# Single-residue mutations in a helical minibinder against a Burkholderiaceae AB hydrolase-1 domain protein

The binder covered a mostly helical face of the target, where a greasy groove is bordered by many arginines. The target was an AB hydrolase-1 domain-containing protein from Burkholderiaceae, and the binder was a 63-residue minibinder. Structures and binding effects alike came from a structure prediction model's scoring of the interface; none was measured.

Target sequence: MQREPIDYPADALPTRDDHVRTVDGWTLPVTVTSPGLGAHGTVVICSALGVPRQFYAAFARALCLAGWRVVTFDYRGIGEAAATGPGTPRFADWGRHDIDAVLKWVHDTLVPEGCSGRRLVVLGHSAGGQLAGLAPHIVHADALVHVAVSLANARLWPWRGPLTRPQLAWLLQVRIPLAVARVRGGMLPLAAVGMGPMAIPAAILGDWARFARRRGYLFARRAGLDTSRYPRLAVPLLAWGFDDDPMAPANAIDALIAQLPATRVTRRQVNGAALGAKGVGHMGFFRASSGAPWWRETVAWLDALA

Starting binder sequence: DDEDEEYWAAIQSKMPDSDLAALIEVAGEGNPALDRRMRELLKEGTPEARREAARLIYRNLLA

Predicted complex (target, then binder):
Amino acid sequence: MQREPIDYPADALPTRDDHVRTVDGWTLPVTVTSPGLGAHGTVVICSALGVPRQFYAAFARALCLAGWRVVTFDYRGIGEAAATGPGTPRFADWGRHDIDAVLKWVHDTLVPEGCSGRRLVVLGHSAGGQLAGLAPHIVHADALVHVAVSLANARLWPWRGPLTRPQLAWLLQVRIPLAVARVRGGMLPLAAVGMGPMAIPAAILGDWARFARRRGYLFARRAGLDTSRYPRLAVPLLAWGFDDDPMAPANAIDALIAQLPATRVTRRQVNGAALGAKGVGHMGFFRASSGAPWWRETVAWLDALA
Amino acid sequence: DDEDEEYWAAIQSKMPDSDLAALIEVAGEGNPALDRRMRELLKEGTPEARREAARLIYRNLLA
């Protein structure tokens, strides 16, 4: 007798869509992936540069099957929020406004509903982890998870590796400034600068490159950003890095962690060639086909917060 | 900090003429005096002239 394949009817999927409005008038799409009553807590995933929330769907489902509610969302100018508010999106707005609005909404609305545990975990991927501390409501986070979160100071890049210091210097001083100028305030495909397949507002990439040219990155005095909350976050932090990641070398990850001196750090550095023909790189943590050892370890770490 | 200007000027001054010329065109757009000055420095071509052109590019485009 042949075994029947498991059938997952569409209404059995634990996801729904909603919207969050920022104080400055942007509407951000959110997706809630929830195990229902008795969730262990809530994980908010803050996307990498230009990455829409759907990229994280497989990882969100894995966390949900392990008992965690997951919130994913699009920043202003990205995905389904490409044109849902006034003004030109700026890179720091993703932290101080967009992440903040989602954290407030989760804290005020979702955490009280249907969770036996009240834990709020903020997971940052790359830029999302860099920017989350700009959000006033980051103070409600009970734990942080970082995936490929570096201090993007070009002086920290190695002389050898998948992206070298001279290669990054050329990108920041030549390729990005010329690409940004050419689109005259429009959308810029990141493929034009070798930074992935997505398109973003050119002003955002210009902002990111300007910060990356500064010794202190977002933390430089001339950046004019309120970074006062970063040293006060006294929570557990799980920080992942991969040796084959061109955009998050290990010493730049460690420099970012140094901006979070009150955190209790669990630090993981992985040989990115260990699984899959392509290695892991900047994005591969979230691919289901890359295997699950860091997914399983992340779930175990989250569960131990109890 | 002025350390960032000098750091980037030192690196950029060693880049190919084609890269510097493209950056000069963008940085000098709408500013004929600045455009002329940077082009003169690139034509002069000494290490010191290239570094000064790079400082001007930094101040007007990259800072």
């Amino acid at each position: 007798m042949q075994r029947e394949p498991i059938d997952y009817p569409a209404d059995a999927l634990p996801t729904r869509d909603d919207h969050v409005r920022t104080v400055d008038g942007w509407t951000l799409p959110v997706t809630v992936t929830s195990p229902g009553l008795g969730a262990h807590g809530t994980v908010v995933i803050c996307s990498a540069l230009g990455v829409p929330r759907q990229f994280y769907a497989a990882f969100a489902r894995a966390l949900c099957l392990a008992g965690w509610r997951v919130v994913t969302f699009d920043y202003r100018g990205i995905g389904e929020a490409a044109a849902t508010g006034p003004g030109t999106p700026r890179f720091a707005d993703w932290g101080r406004h967009d992440i903040d609005a989602v954290l407030k909404w989760v804290h005020d609305t979702l955490v009280p509903e249907g969770c036996s545990g009240r834990r709020l975990v903020v997971l940052g991927h790359s830029a999302g982890g860099q920017l989350a501390g700009l959000a006033p409501h980051i103070v409600h986070a009970d734990a942080l998870v970082h995936v490929a979160v570096s201090l993007a100071n070009a002086r920290l890049w190695p002389w050898r590796g998948p992206l070298t210091r001279p290669q990054l210097a050329w990108l920041l001083q030549v390729r990005i400034p010329l690409a940004v100028a050419r689109v005259r305030g429009g959308m810029l495909p990141l493929a034009a600068v070798g930074m992935g397949p997505m398109a973003i507002p050119a002003a955002i990439l210009g902002d990111w490159a300007r910060f990356a040219r500064r010794r202190g990155y977002l933390f430089a005095r001339r950046a004019g950003l309120d970074t006062s909350r970063y040293p006060r976050l006294a929570v557990p932090l799980l920080a992942w890095g991969f040796d084959d990641d061109p955009m998050a070398p290990a010493n730049a990850i460690d420099a970012l962690i140094a901006q979070l001196p009150a955190t209790r750090v669990t630090r993981r550095q992985v040989n990115g060639a260990a699984l899959g023909a392509k290695g892991v790189g900047h994005m591969g943590f979230f691919r289901a086909s890359s295997g699950a050892p860091w997914w399983r370890e992340t779930v175990a770490w989250l569960d131990a917060l109890a | 900090d002025d350390e960032d200007e000098e750091y980037w000027a030192a690196i950029q001054s060693k880049m190919p003429d084609s890269d510097l010329a493209a950056l000069i065109e963008v940085a000098g757009e709408g500013n004929p005096a600045l455009d002329r000055r940077m082009r003169e420095l690139l034509k002069e071509g000494t290490p010191e002239a290239r570094r000064e052109a790079a400082r001007l590019i930094y101040r007007n485009l990259l800072a």

In the starting model, binder helix 1 met the charged side of this face. E3 formed a salt bridge with target R215, D4 formed one with target R155, and W8 lay against target A154, A169, Q173 and R213. Helix 2 placed L23 and V26 along the greasy stretch formed by target V174, L178 and A181, while E29, just after it, paired with target R184. At the C-terminal end, L61 and L62 covered target P177, and the backbones of L62 and A63 hydrogen-bonded to target R213 and R210. Each mutation below was made on the working design, meaning the best one so far.

## 1. D1R

The first step replaced the acidic D1, in the loop before helix 1, with arginine. D1 had made only slight contact with target R222. The model predicted a large loss, and the starting design remained the working design. R1 had no reliably placed contacts. A likely reason is charge: arginine puts a positive group near a positively charged part of the target.

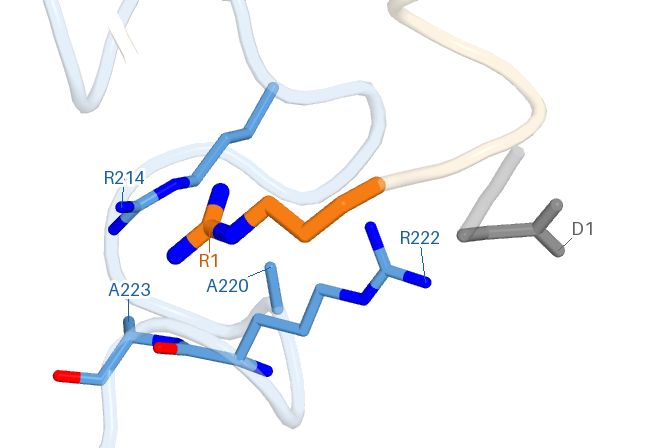
D1R, with the old side chain in gray, the new one in orange and target residues R214, A220, R222 and A223 in blue; the variant is laid onto the earlier design's pose. These views use one predicted model apiece and draw its polar contacts as dashes; the text follows the consensus of the predictions, so the two can differ.

## 2. Q12L

Q12 sat on binder helix 1, resting against target Q173. This step exchanged its polar side chain for a greasy one of similar size. The variant scored far below the working design, so Q12 was kept. The model gave no dependable placement for L12. Leucine cannot hydrogen-bond through its side chain, which probably suits a neighbor like glutamine poorly.

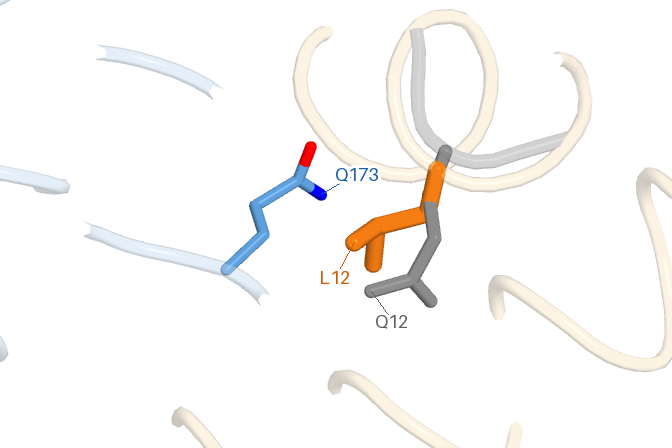
Q12L beside target Q173, with the variant laid onto the earlier design's pose.

## 3. V26F

V26, on binder helix 2, lay against target L178 and A181. Phenylalanine kept the position greasy but made it much larger. This variant was predicted to bind far worse and was dropped. Its pose was too uncertain to yield contacts for F26. The added bulk may have been more than the space beside these target residues allowed.

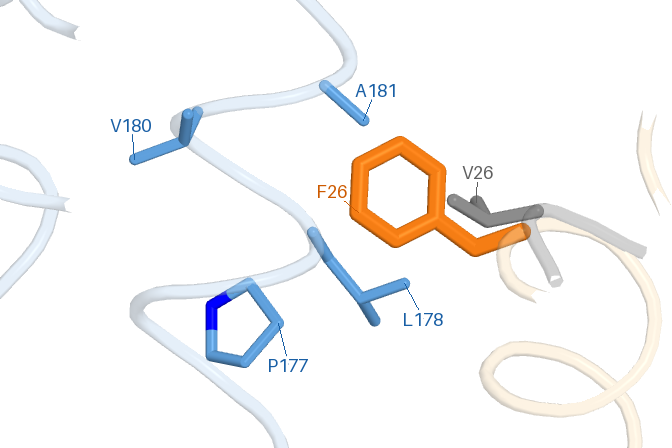
V26F near target P177, L178, V180 and A181, with the variant laid onto the earlier design's pose.

## 4. D17S

D17, at the start of binder helix 2, had no steady contact with the target. The mutation swapped its acidic side chain for a small, neutral, polar one. A predicted gain followed, and D17S was carried forward into the working design. S17 made no steady target contact either, and binder M15 lost its contact with target V174. The contacts therefore do not explain the improvement.

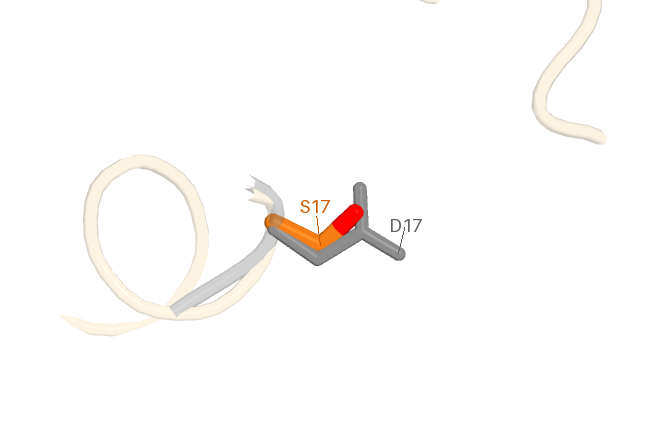
D17S on the binder, where no target residue is close enough to be drawn.

## 5. Q12E

This step returned to Q12, which still rested against target Q173 in the working design. Glutamate is close to glutamine in size but carries a negative charge. The predicted loss was large, and Q12 stayed. No trustworthy contacts emerged for E12. Since size hardly changed, the new charge is the likelier problem.

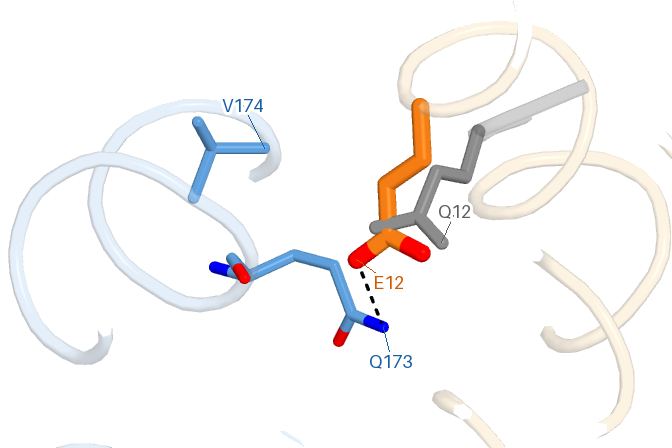
Q12E near target Q173 and V174.

## 6. L62W

L62, on binder helix 4, touched target Q173, P177 and R213, and its backbone hydrogen-bonded to R213. Tryptophan offered a larger, aromatic side chain. The variant scored far below the working design and was set aside. The model could not place W62 with confidence. Tryptophan's size may have been hard to fit at a position already in close contact.

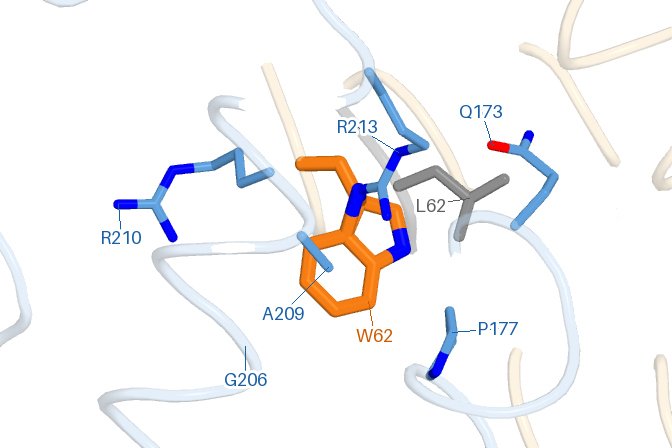
L62W near target Q173, P177, G206, A209, R210 and R213.

## 7. E3Q

E3, on binder helix 1, formed a salt bridge with target R215. Glutamine kept nearly the same size but removed the negative charge. Binding was predicted to be far worse, and E3 was retained. Q3 had no reliable pose from which to read contacts. A neutral side chain cannot form a salt bridge with arginine, which plausibly accounts for the loss.

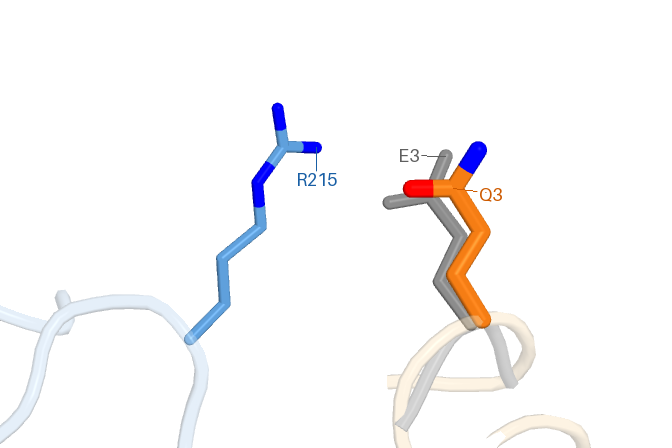
E3Q beside target R215, with the variant laid onto the earlier design's pose.

## 8. D1K

In the working design, D1 lay against target R222. This mutation reversed its charge with lysine. The result was a large predicted loss, and the working design did not change. K1 kept no steady contact with the target. Repulsion between lysine and the nearby arginine is a reasonable explanation.

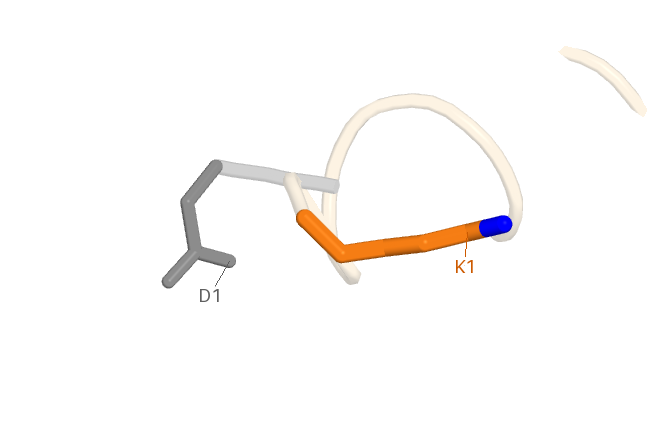
D1K, with the old binder laid onto the new pose; no target residue is close enough to be drawn.

## 9. Q12S

Here Q12, still against target Q173, became serine, which is polar but much shorter. The model placed this variant far below the working design, and Q12 remained. S12 did hydrogen-bond to target Q173. Around it, W8 gained contact with target L172 but lost its backbone hydrogen bond to Q173, while M15 exchanged target W170 for V174. The shorter side chain may have left the neighboring contacts less well supported.

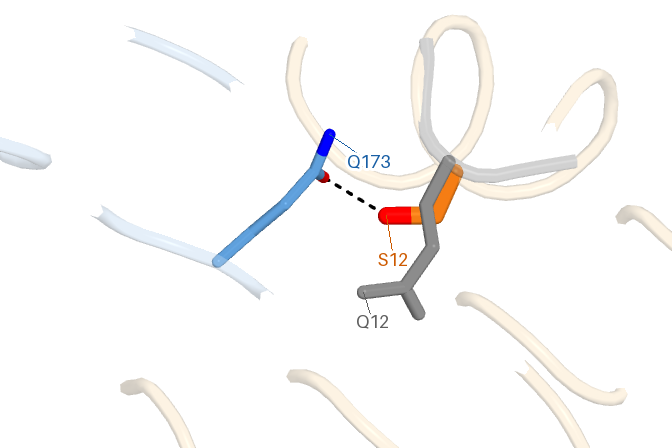
Q12S beside target Q173.

## 10. D1N

D1 again started in contact with target R222. Asparagine is almost the same size as aspartate but is neutral. The variant was predicted to bind far worse, so D1 was kept. N1 could not be placed reliably. Loss of the negative charge next to an arginine is the probable cause.

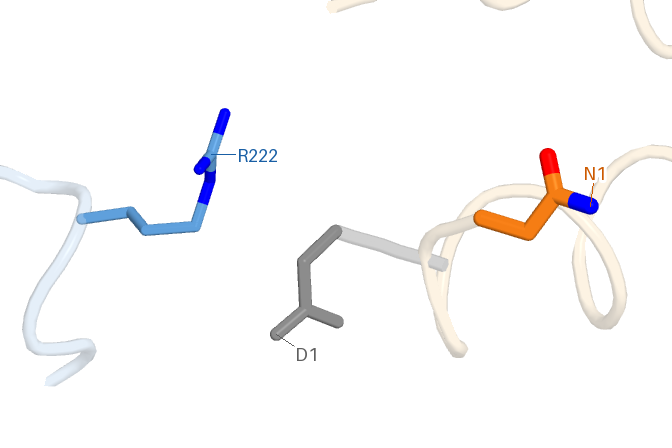
D1N beside target R222, with the variant laid onto the earlier design's pose.

## 11. L62Q

L62 still touched target Q173, P177 and R213 and kept its backbone hydrogen bond to R213. Glutamine replaced its greasy side chain with a polar one of comparable length. Another large predicted loss resulted, and L62 stayed in place. No dependable contacts could be assigned to Q62. A polar side chain is probably a poorer partner for target P177.

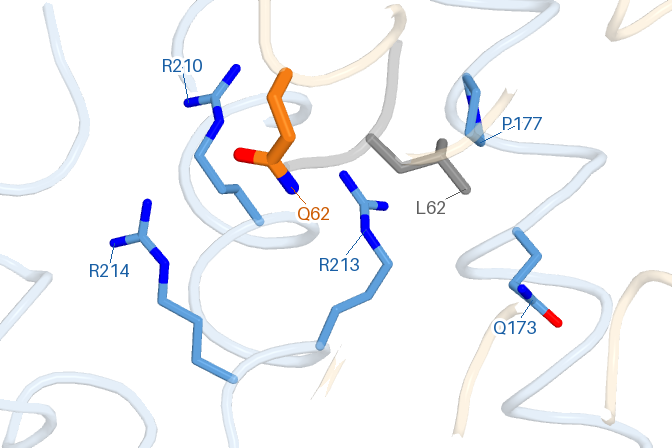
L62Q near target Q173, P177, R210, R213 and R214, with the variant laid onto the earlier design's pose.

## 12. A22S

A22, on binder helix 2, lay against target L178. Serine is only slightly larger but adds a hydroxyl group. This variant scored far below the working design and was not kept. S22 still touched L178, and binder D1 even gained a salt bridge with target R215. The contacts do not account for the loss, though a polar group beside leucine may have been unfavorable.

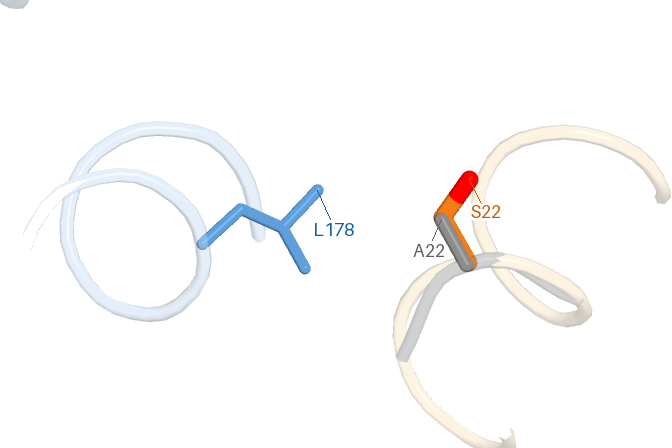
A22S beside target L178.

## 13. D19V

D19, on binder helix 2, hydrogen-bonded to target W170 and lay against target V174. Valine gave up the charge and the hydrogen bond for a compact, greasy side chain. The model predicted a gain, and D19V joined D17S in the working design. V19 rested against both W170 and V174, and binder M15 regained its contact with V174. A greasy side chain likely suits these two neighbors better than an acidic one.

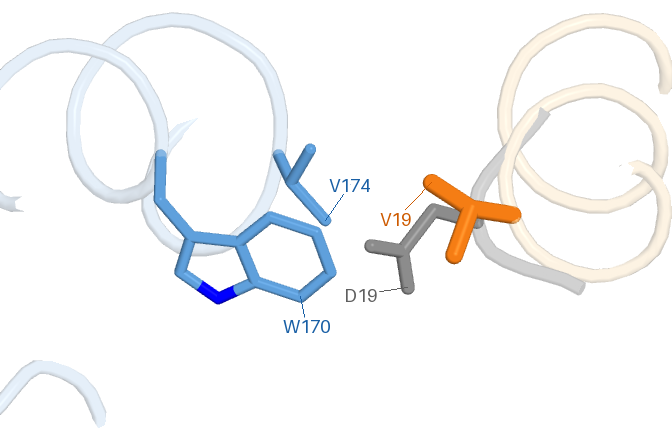
D19V beside target W170 and V174.

## 14. V19Y

The new V19, touching target W170 and V174, was next changed to tyrosine, which is larger, aromatic and carries a hydroxyl group. Predicted binding became far worse, and V19 was kept. Y19 touched the same two target residues, so the contacts alone do not explain the drop. Its greater bulk is one possible cause.

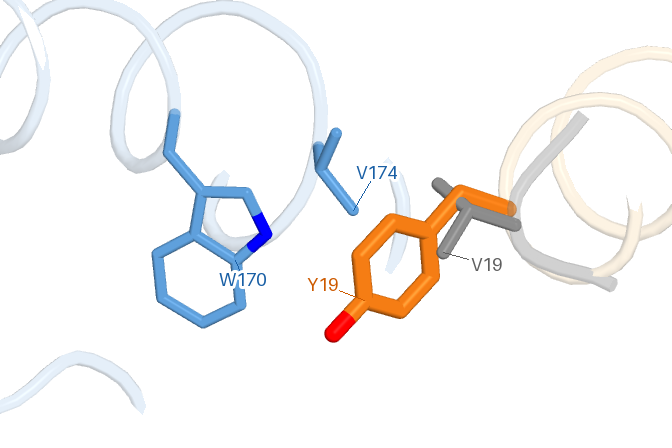
V19Y beside target W170 and V174.

## 15. D4E

D4, on binder helix 1, formed a salt bridge with target R155, lay against target R214, and used its side chain to hydrogen-bond to the backbone of target R215. Glutamate kept the charge on a longer side chain. A large predicted loss followed, and D4 was retained. E4 had no reliable placement. With charge unchanged, the extra length probably disturbed this set of contacts.

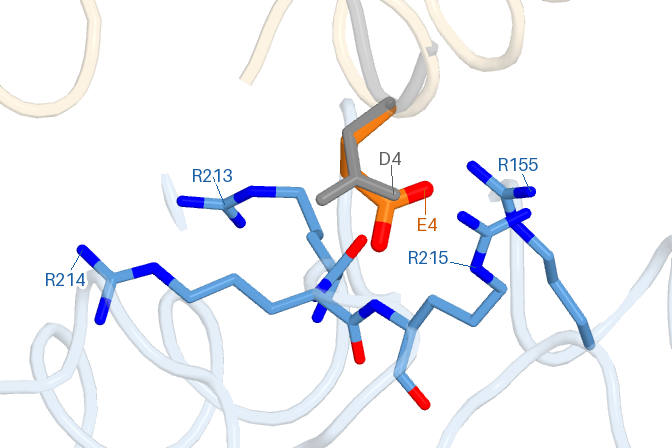
D4E near target R155, R213, R214 and R215, with the variant laid onto the earlier design's pose.

## Final design

The best design overall carried D17S/D19V and was predicted to bind far better than the starting one, with a confidently modelled interface.

Final binder sequence: DDEDEEYWAAIQSKMPSSVLAALIEVAGEGNPALDRRMRELLKEGTPEARREAARLIYRNLLA

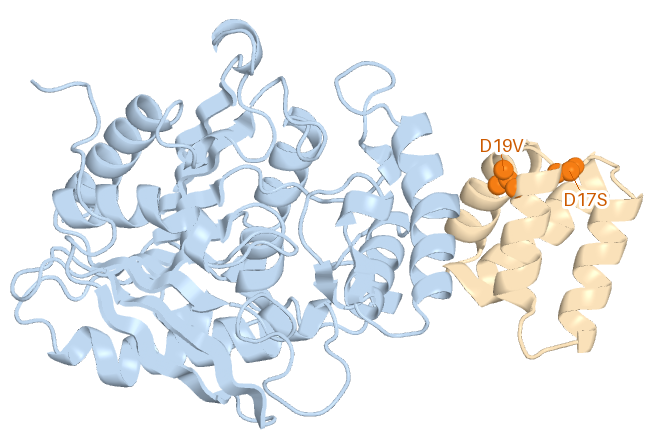
The whole final complex, with the target in pale blue, the binder in pale orange and the side chains that differ from the start as orange spheres.

## What this target wants from a binder

The predictions favored acidic side chains facing the target's arginines. E3 needed its charge, D4 needed both its charge and its short length, and D1 did better than either positive or neutral replacements. In the final model, E3 bridged target R155 as well as R215.

Along the greasy groove, the predictions favored compact, nonpolar side chains: valine at 19 over aspartate or tyrosine, valine at 26 over phenylalanine, alanine at 22 over serine, and leucine at 62 over tryptophan or glutamine. Position 12 favored glutamine over greasy, charged or shorter replacements, although the final model showed no steady contact there, so its role remains unclear. The gain from serine at 17 is also unexplained.

W8, M15, L23, E29 and L61 made contacts in the final model too, but they were never mutated, so their importance is only inferred. The changes to avoid are positive charge near the arginines, extra bulk in the groove, and polar groups against its greasy residues.